Mutations in a minibinder against the pyocin activator protein PrtN

The surface that this binder covers on the pyocin activator protein PrtN is a largely hydrophobic patch, formed by a helix near the amino terminus, the loops on either side and a short stretch of a later helix. The binder, 73 residues long, lays two helices across it.

Target sequence: MNTLFLLMAQYNGQVIIPLGQVCRDYFTHLTPDMFQRKALAGQIKIPITRMESSQKSAKGIHLQDLAAYLDEQRAAAIKECNQLCA

Starting binder sequence: SREQDRQDLLMLMEELYTVMQNALKTGVTEEQKELFQSVFDYLEEQAKNFKGDPEVQKSLEEVREVLKKVLAQ

Predicted starting complex, target first:
């Protein structure tokens, strides 16, 4: 929940964040096309949200899904850190 | 600590209040209504740990009133 609050503040209450903005903020080594390909392939476990059912509709990341992804990455990093320091 | 949890809760209430007031000024979307309701429900659940705390309860009611305005848009 705390990550969601931080993202809500960062994005001023915007719920669906455009792919380009998510990449600039959180996936700096990926173009939006590469990010989308990795997400659809399951390599980045985050849903792509469409504003409409059309394939031409705007695409983004739902704020709650971004928060969940970031929390999962933090949890994995903590686990790895504990294993290396044990 | 309980006091740090209390201060964190008040800070989160203030943050939601501010974001909702801004949304009222710029136009409220249906997705925002869903988000703000979800975040408020979390704050309300946490506030149960502070039922005897008048500052927490007053702050929760202030946030609730702004949420009502948001949902009425």
């Amino acid at each position: 929940m705390n990550t969601l609050f931080l993202l809500m503040a960062q994005y001023n209450g915007q719920v669906i964040i455009p792919l380009g903005q998510v990449c600039r903020d959180y996936f700096t080594h990926l173009t939006p096309d590469m990010f989308q390909r990795k997400a659809l392939a399951g390599q980045i476990k985050i849903p792509i949200t469409r504003m409409e059912s059309s394939q031409k509709s705007a695409k983004g990341i739902h704020l709650q899904d971004l928060a969940a992804y970031l929390d999962e990455q933090r949890a994995a990093a903590i686990k790895e850190c504990n294993q290396l320091c044990a | 600590s309980r006091e740090q949890d209390r201060q964190d809760l008040l800070m989160l209430m203030e943050e939601l209040y501010t974001v909702m007031q801004n949304a009222l000024k710029t136009g409220v979307t249906e997705e925002q209504k869903e988000l703000f309701q979800s975040v408020f429900d979390y704050l309300e659940e946490q506030a149960k740990n502070f039922k005897g705390d008048p500052e927490v309860q007053k702050s929760l009611e202030e946030v609730r009133e702004v949420l009502k305005k948001v949902l009425a848009q």

All structures here are computed, and each effect on binding is a prediction from the modelled interface, not a measurement.

At the start, binder residues Leu12, Val39, Tyr42 and Leu43 surround target Phe5, while Leu16, Val19, Leu35, Phe36 and Val39 gather around target Met8. Each design is built on the best so far, called the reference, and compared with it.

The first design changes binder Asp5 to Glu and Ser38 to Glu. Asp5 has no lasting contact with the target, and Ser38 only grazes target Gln64. Predicted binding is about the same, so neither mutation is kept. Glu38 forms a hydrogen bond to Gln64, which may gain little over bonding to water.

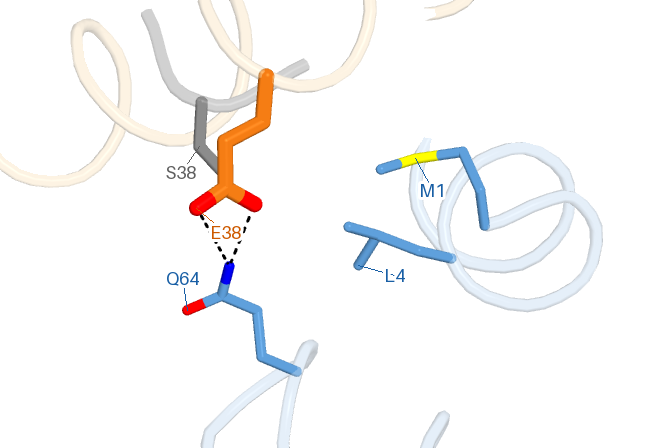
Ser38 to Glu, with the old side chain in gray, the new one in orange, and target Met1, Leu4 and Gln64 in blue. Here and below, any dashes link polar atoms that lie close in one sampled model; only those that persist from model to model count as bonds in the text.

Next comes Val19 to Ile, at a position resting on target Met8. There is little change in predicted binding, and valine stays. Isoleucine meets the same methionine, and its extra carbon finds no new partner.

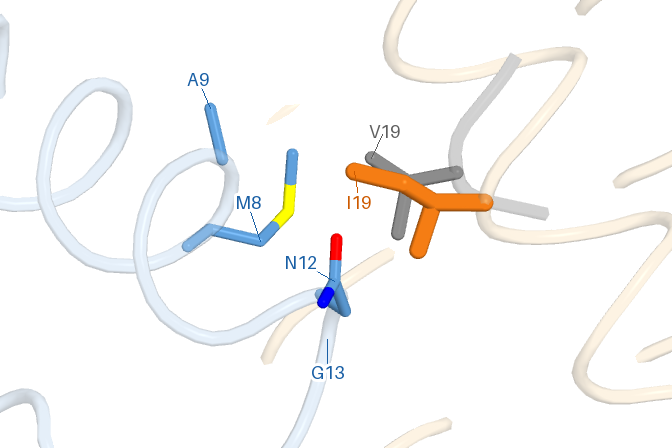
Val19 to Ile, beside target Met8, Ala9, Asn12 and Gly13.

Leu43 to Phe alters a residue of the binder's second helix that lies against target Phe5. Predicted binding is weaker, and the reference stands. The binder cannot be placed reliably on the target. Two aromatic rings can pair well, but this space probably suits the smaller leucine.

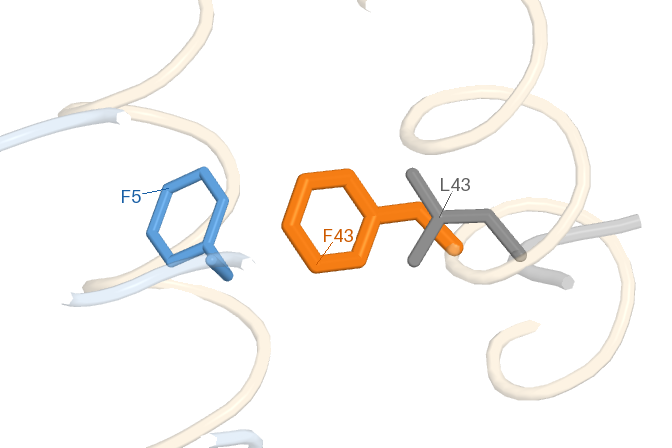
Leu43 to Phe, beside target Phe5.

Val19 to Leu returns to the valine on target Met8. The design is level with the reference in predicted binding and is set aside. Leu19 touches target Met8 and Asn12, and binder Leu35 reaches target Gln64, but binder Leu16 leaves Met8. These shifts may offset one another.

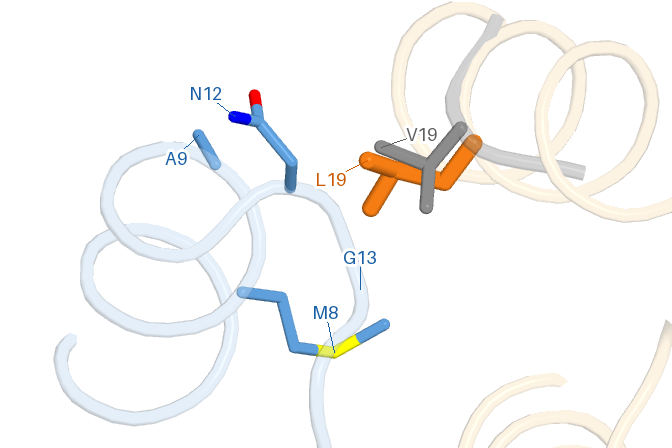
Val19 to Leu, near target Met8, Ala9, Asn12 and Gly13.

Leu35 to Gln replaces a side chain nestled among target Leu4, Met8 and Val15. The result is weaker predicted binding, so leucine remains. No dependable arrangement of the complex emerges. A polar amide among these nonpolar neighbors would likely shed water without finding hydrogen bonds in return.

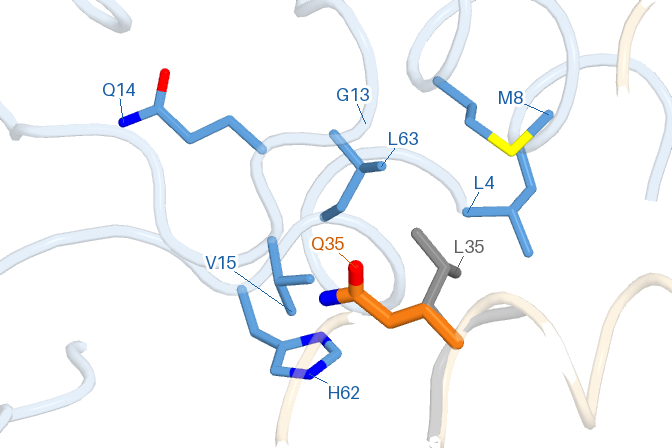
Leu35 to Gln, overlaid on the reference pose with target Leu4, Met8, Gly13, Gln14, Val15, His62 and Leu63.

Another design pairs Val19 to Gln with Tyr42 to Met. The valine contacts target Met8, and the tyrosine covers target Met1 and Phe5. Predicted binding weakens, and both mutations are dropped. The binder's placement is uncertain, and the cause could be the polar group at position 19, the loss of the ring, or both.

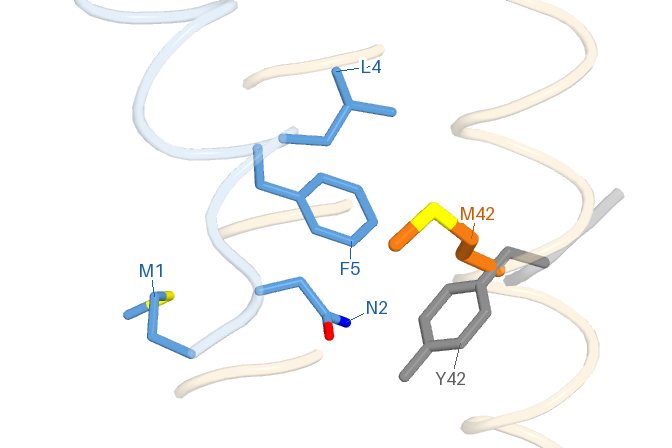
Tyr42 to Met, with target Met1, Asn2, Leu4 and Phe5.

Leu12 to Glu and Tyr42 to Leu come together. Both original residues touch target Phe5, and the tyrosine also meets target Met1. Predicted binding is stronger, and this design becomes the reference. Glu12 lies against Met1 and Phe5, Leu42 just brushes target Asn2, and binder Val39 adds a contact with target Leu4. Glutamate can offer its carbon chain to nonpolar neighbors while its charge stays exposed, but the gain cannot be assigned to either mutation alone.

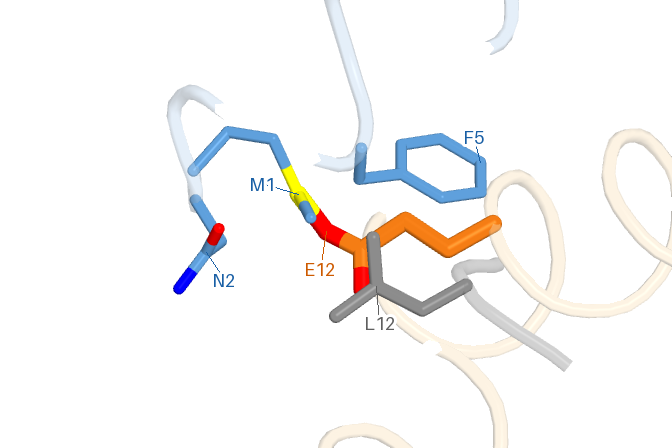
Leu12 to Glu, with target Met1, Asn2 and Phe5.

On this background, Phe36 to Ser exchanges a ring touching target Met8 for a small hydroxyl side chain. Predicted binding is much weaker, so phenylalanine stays. The modelled complex is too uncertain to show contacts, but serine presumably leaves a hollow beside Met8 or loosens the binder's own packing.

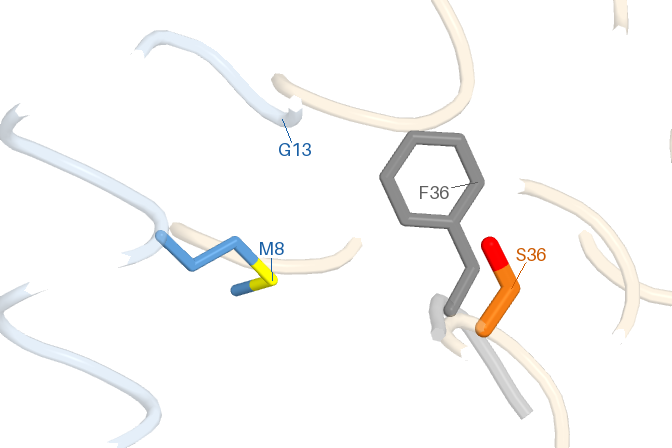
Phe36 to Ser, near target Met8 and Gly13.

Leu16 to Trp changes another neighbor of target Met8, this time on the binder's first helix. The prediction is for far weaker binding, and the mutation is discarded. There is no trustworthy pose to inspect, though the bulky indole probably crowds the space where the helices meet.

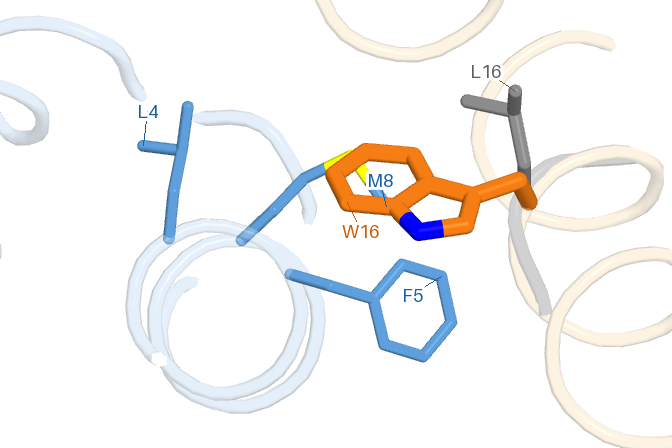
Leu16 to Trp, overlaid on the reference pose with target Leu4, Phe5 and Met8.

Val39 to Met lengthens a residue in contact with target Leu4, Phe5 and Met8. Predicted binding strengthens, and Met39 is carried forward. It keeps the same partners, and its flexible chain may fill the space between them more fully. Elsewhere, binder Glu12 gains a hydrogen bond to the backbone of target Asn2 and binder Leu35 reaches target Gln64, while binder Phe36 loses touch with Met8.

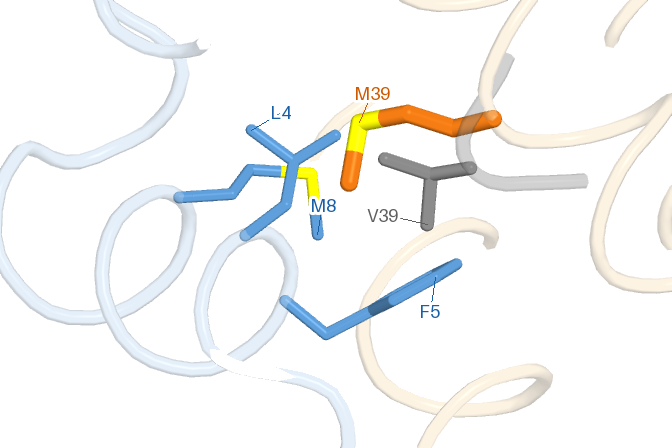
Val39 to Met, among target Leu4, Phe5 and Met8.

Glu12 to Val replaces the side chain that rests on target Met1 and Phe5 and bonds to the Asn2 backbone. Predicted binding is much weaker, and glutamate is retained. The binder has no well-defined position. Valine cannot make that hydrogen bond, has less reach than glutamate or the original leucine, and favors helices less than either, all of which may contribute.

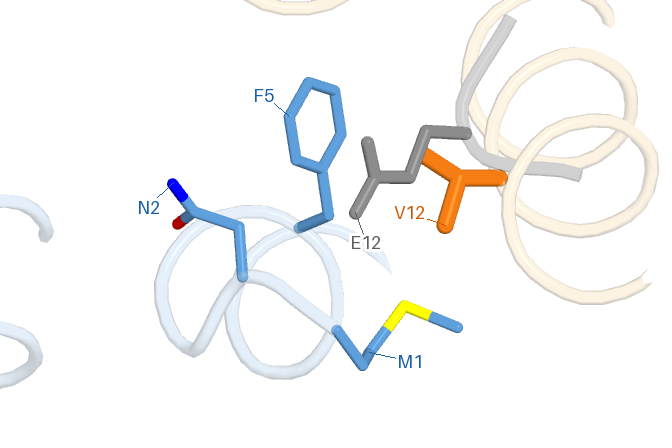
Glu12 to Val, with target Met1, Asn2 and Phe5.

Met39 to Leu revisits the residue between target Leu4, Phe5 and Met8. Predicted binding is essentially unchanged, and the reference keeps methionine. Leucine holds the same partners, although binder Leu35 slips away from target Gln64. A medium-sized aliphatic chain seems sufficient here, with or without sulfur.

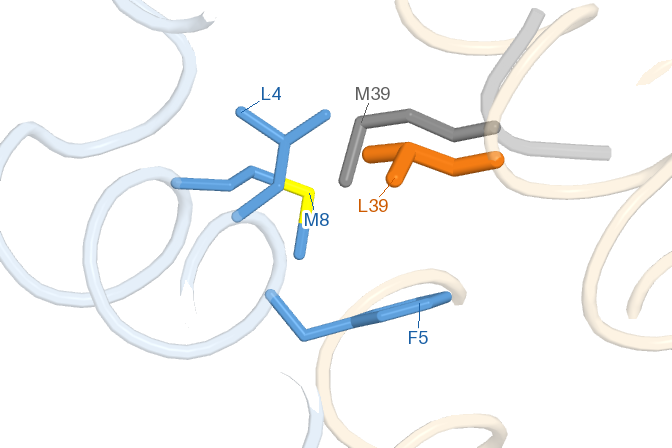
Met39 to Leu, among target Leu4, Phe5 and Met8.

Leu16 to Met is combined with Met39 to Thr. Both old residues contact target Met8, and Met39 also meets target Leu4 and Phe5. The pair gives weaker predicted binding and is not adopted. Met16 still touches Met8, whereas Thr39 reaches only Leu4 and Phe5. Contacts also shift at the rim, where binder Asn22 gains a hydrogen bond to target Asn12. The short, polar threonine is a plausible cause, but its effect is not isolated.

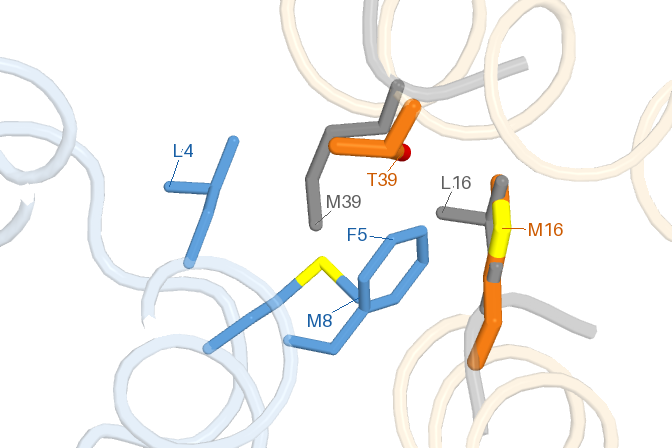
Met39 to Thr and Leu16 to Met, with target Leu4, Phe5 and Met8.

Met39 to Phe puts a ring where methionine meets target Leu4, Phe5 and Met8. Binding is predicted to be far weaker, and the reference holds. No reliable pose results. Since leucine is tolerated, the likely difficulty is the width and rigidity of the ring.

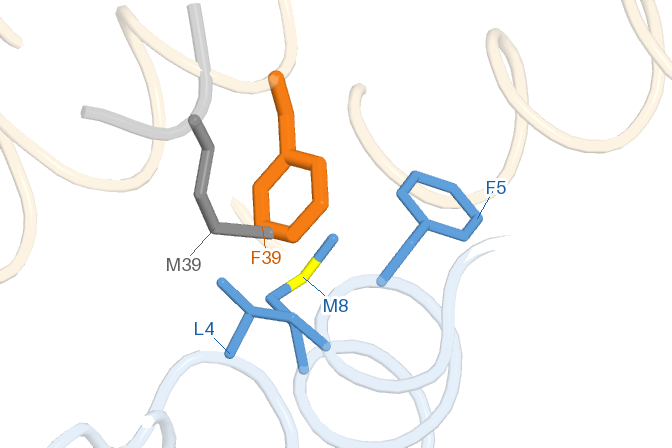
Met39 to Phe, among target Leu4, Phe5 and Met8.

Ser38 to Tyr and Met39 to Trp change adjacent residues, the first skimming target Gln64 and the second set against target Leu4, Phe5 and Met8. Predicted binding is again much weaker, and neither is kept. The complex is poorly defined. Crowding by tryptophan would agree with the phenylalanine result, though the tyrosine may share responsibility.

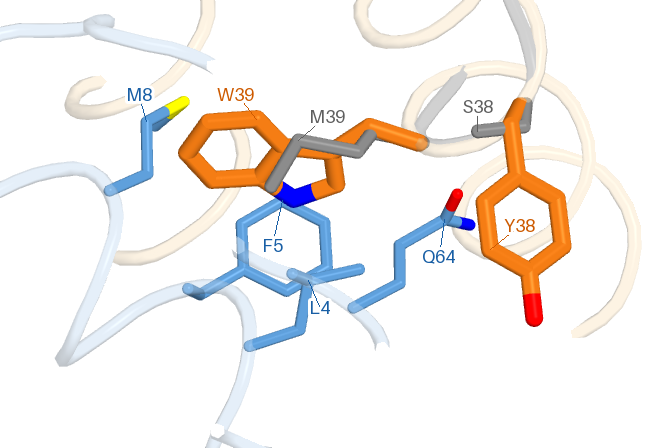
Met39 to Trp and Ser38 to Tyr, overlaid on the reference pose with target Leu4, Phe5, Met8 and Gln64.

Glu15 to Ile replaces a residue that now makes only glancing contact with target Met1, Phe5, Met8 and Ala9. Stronger predicted binding makes this design the reference. Ile15 settles against Phe5 and Ala9, suggesting that this nonpolar spot prefers a hydrocarbon to a charge. Binder Asp8 gains a hydrogen bond to the backbone of target Met1, binder Leu16 trades target Met8 for Phe5, and binder Leu35 picks up Met8.

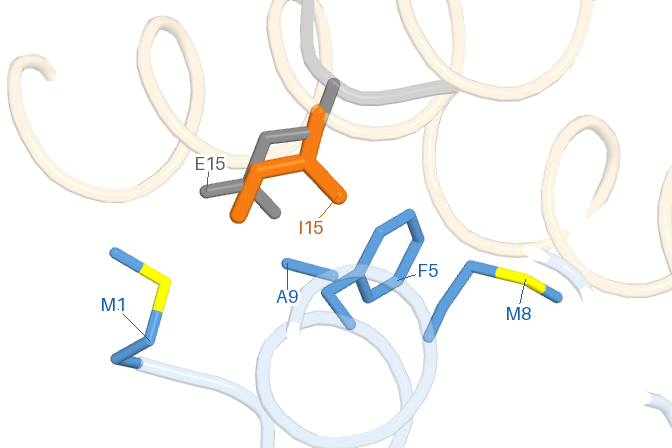
Glu15 to Ile, with target Met1, Phe5, Met8 and Ala9.

Met13 to Gln alters a binder residue with no persistent target contact. Predicted binding stays about level, and methionine is left in place. Glutamine likewise stays clear of the target, which probably explains the tolerance, although binder Leu16 loses its contact with target Phe5.

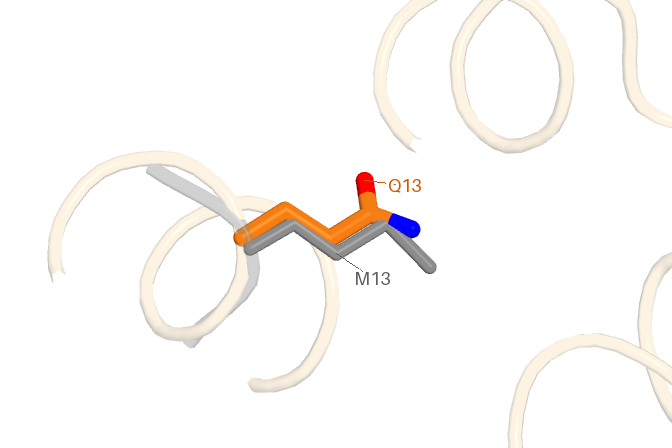
Met13 to Gln, with no target residue near enough to be drawn.

The best design of the series carries Leu12 to Glu, Glu15 to Ile, Val39 to Met and Tyr42 to Leu. Its predicted binding is much stronger than that of the starting design, and its interface is modelled with confidence.

Final binder sequence: SREQDRQDLLMEMEILYTVMQNALKTGVTEEQKELFQSMFDLLEEQAKNFKGDPEVQKSLEEVREVLKKVLAQ

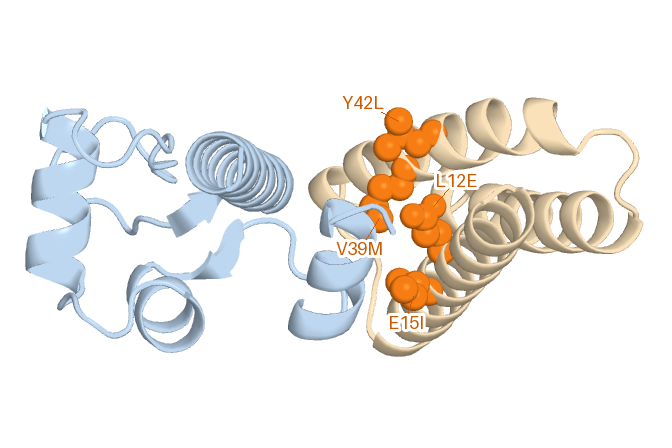
The whole final complex, with the target in pale blue, the binder in pale orange and the side chains that differ from the start as orange spheres.

For this target, the predictions favor a closely fitted nonpolar cover over Phe5 and Met8. Binder Ile15, Leu16 and Leu43 meet the former, Val19, Leu35 and Phe36 meet the latter, and Met39 bridges them. Position 39 does best with methionine or leucine, position 15 prefers isoleucine to glutamate, and position 19 accepts valine, isoleucine or leucine. At the edge, binder Asp8 and Glu12 form hydrogen bonds to the backbone at the target's amino terminus, with glutamate strongly preferred to valine at position 12.

The predictions argue against aromatic bulk at binder positions 16, 39 and 43, and against polar replacements for Leu35 and Phe36. They favor matching each hydrophobic side chain to its space, with polar groups kept at the rim, where they can reach the target's backbone or water.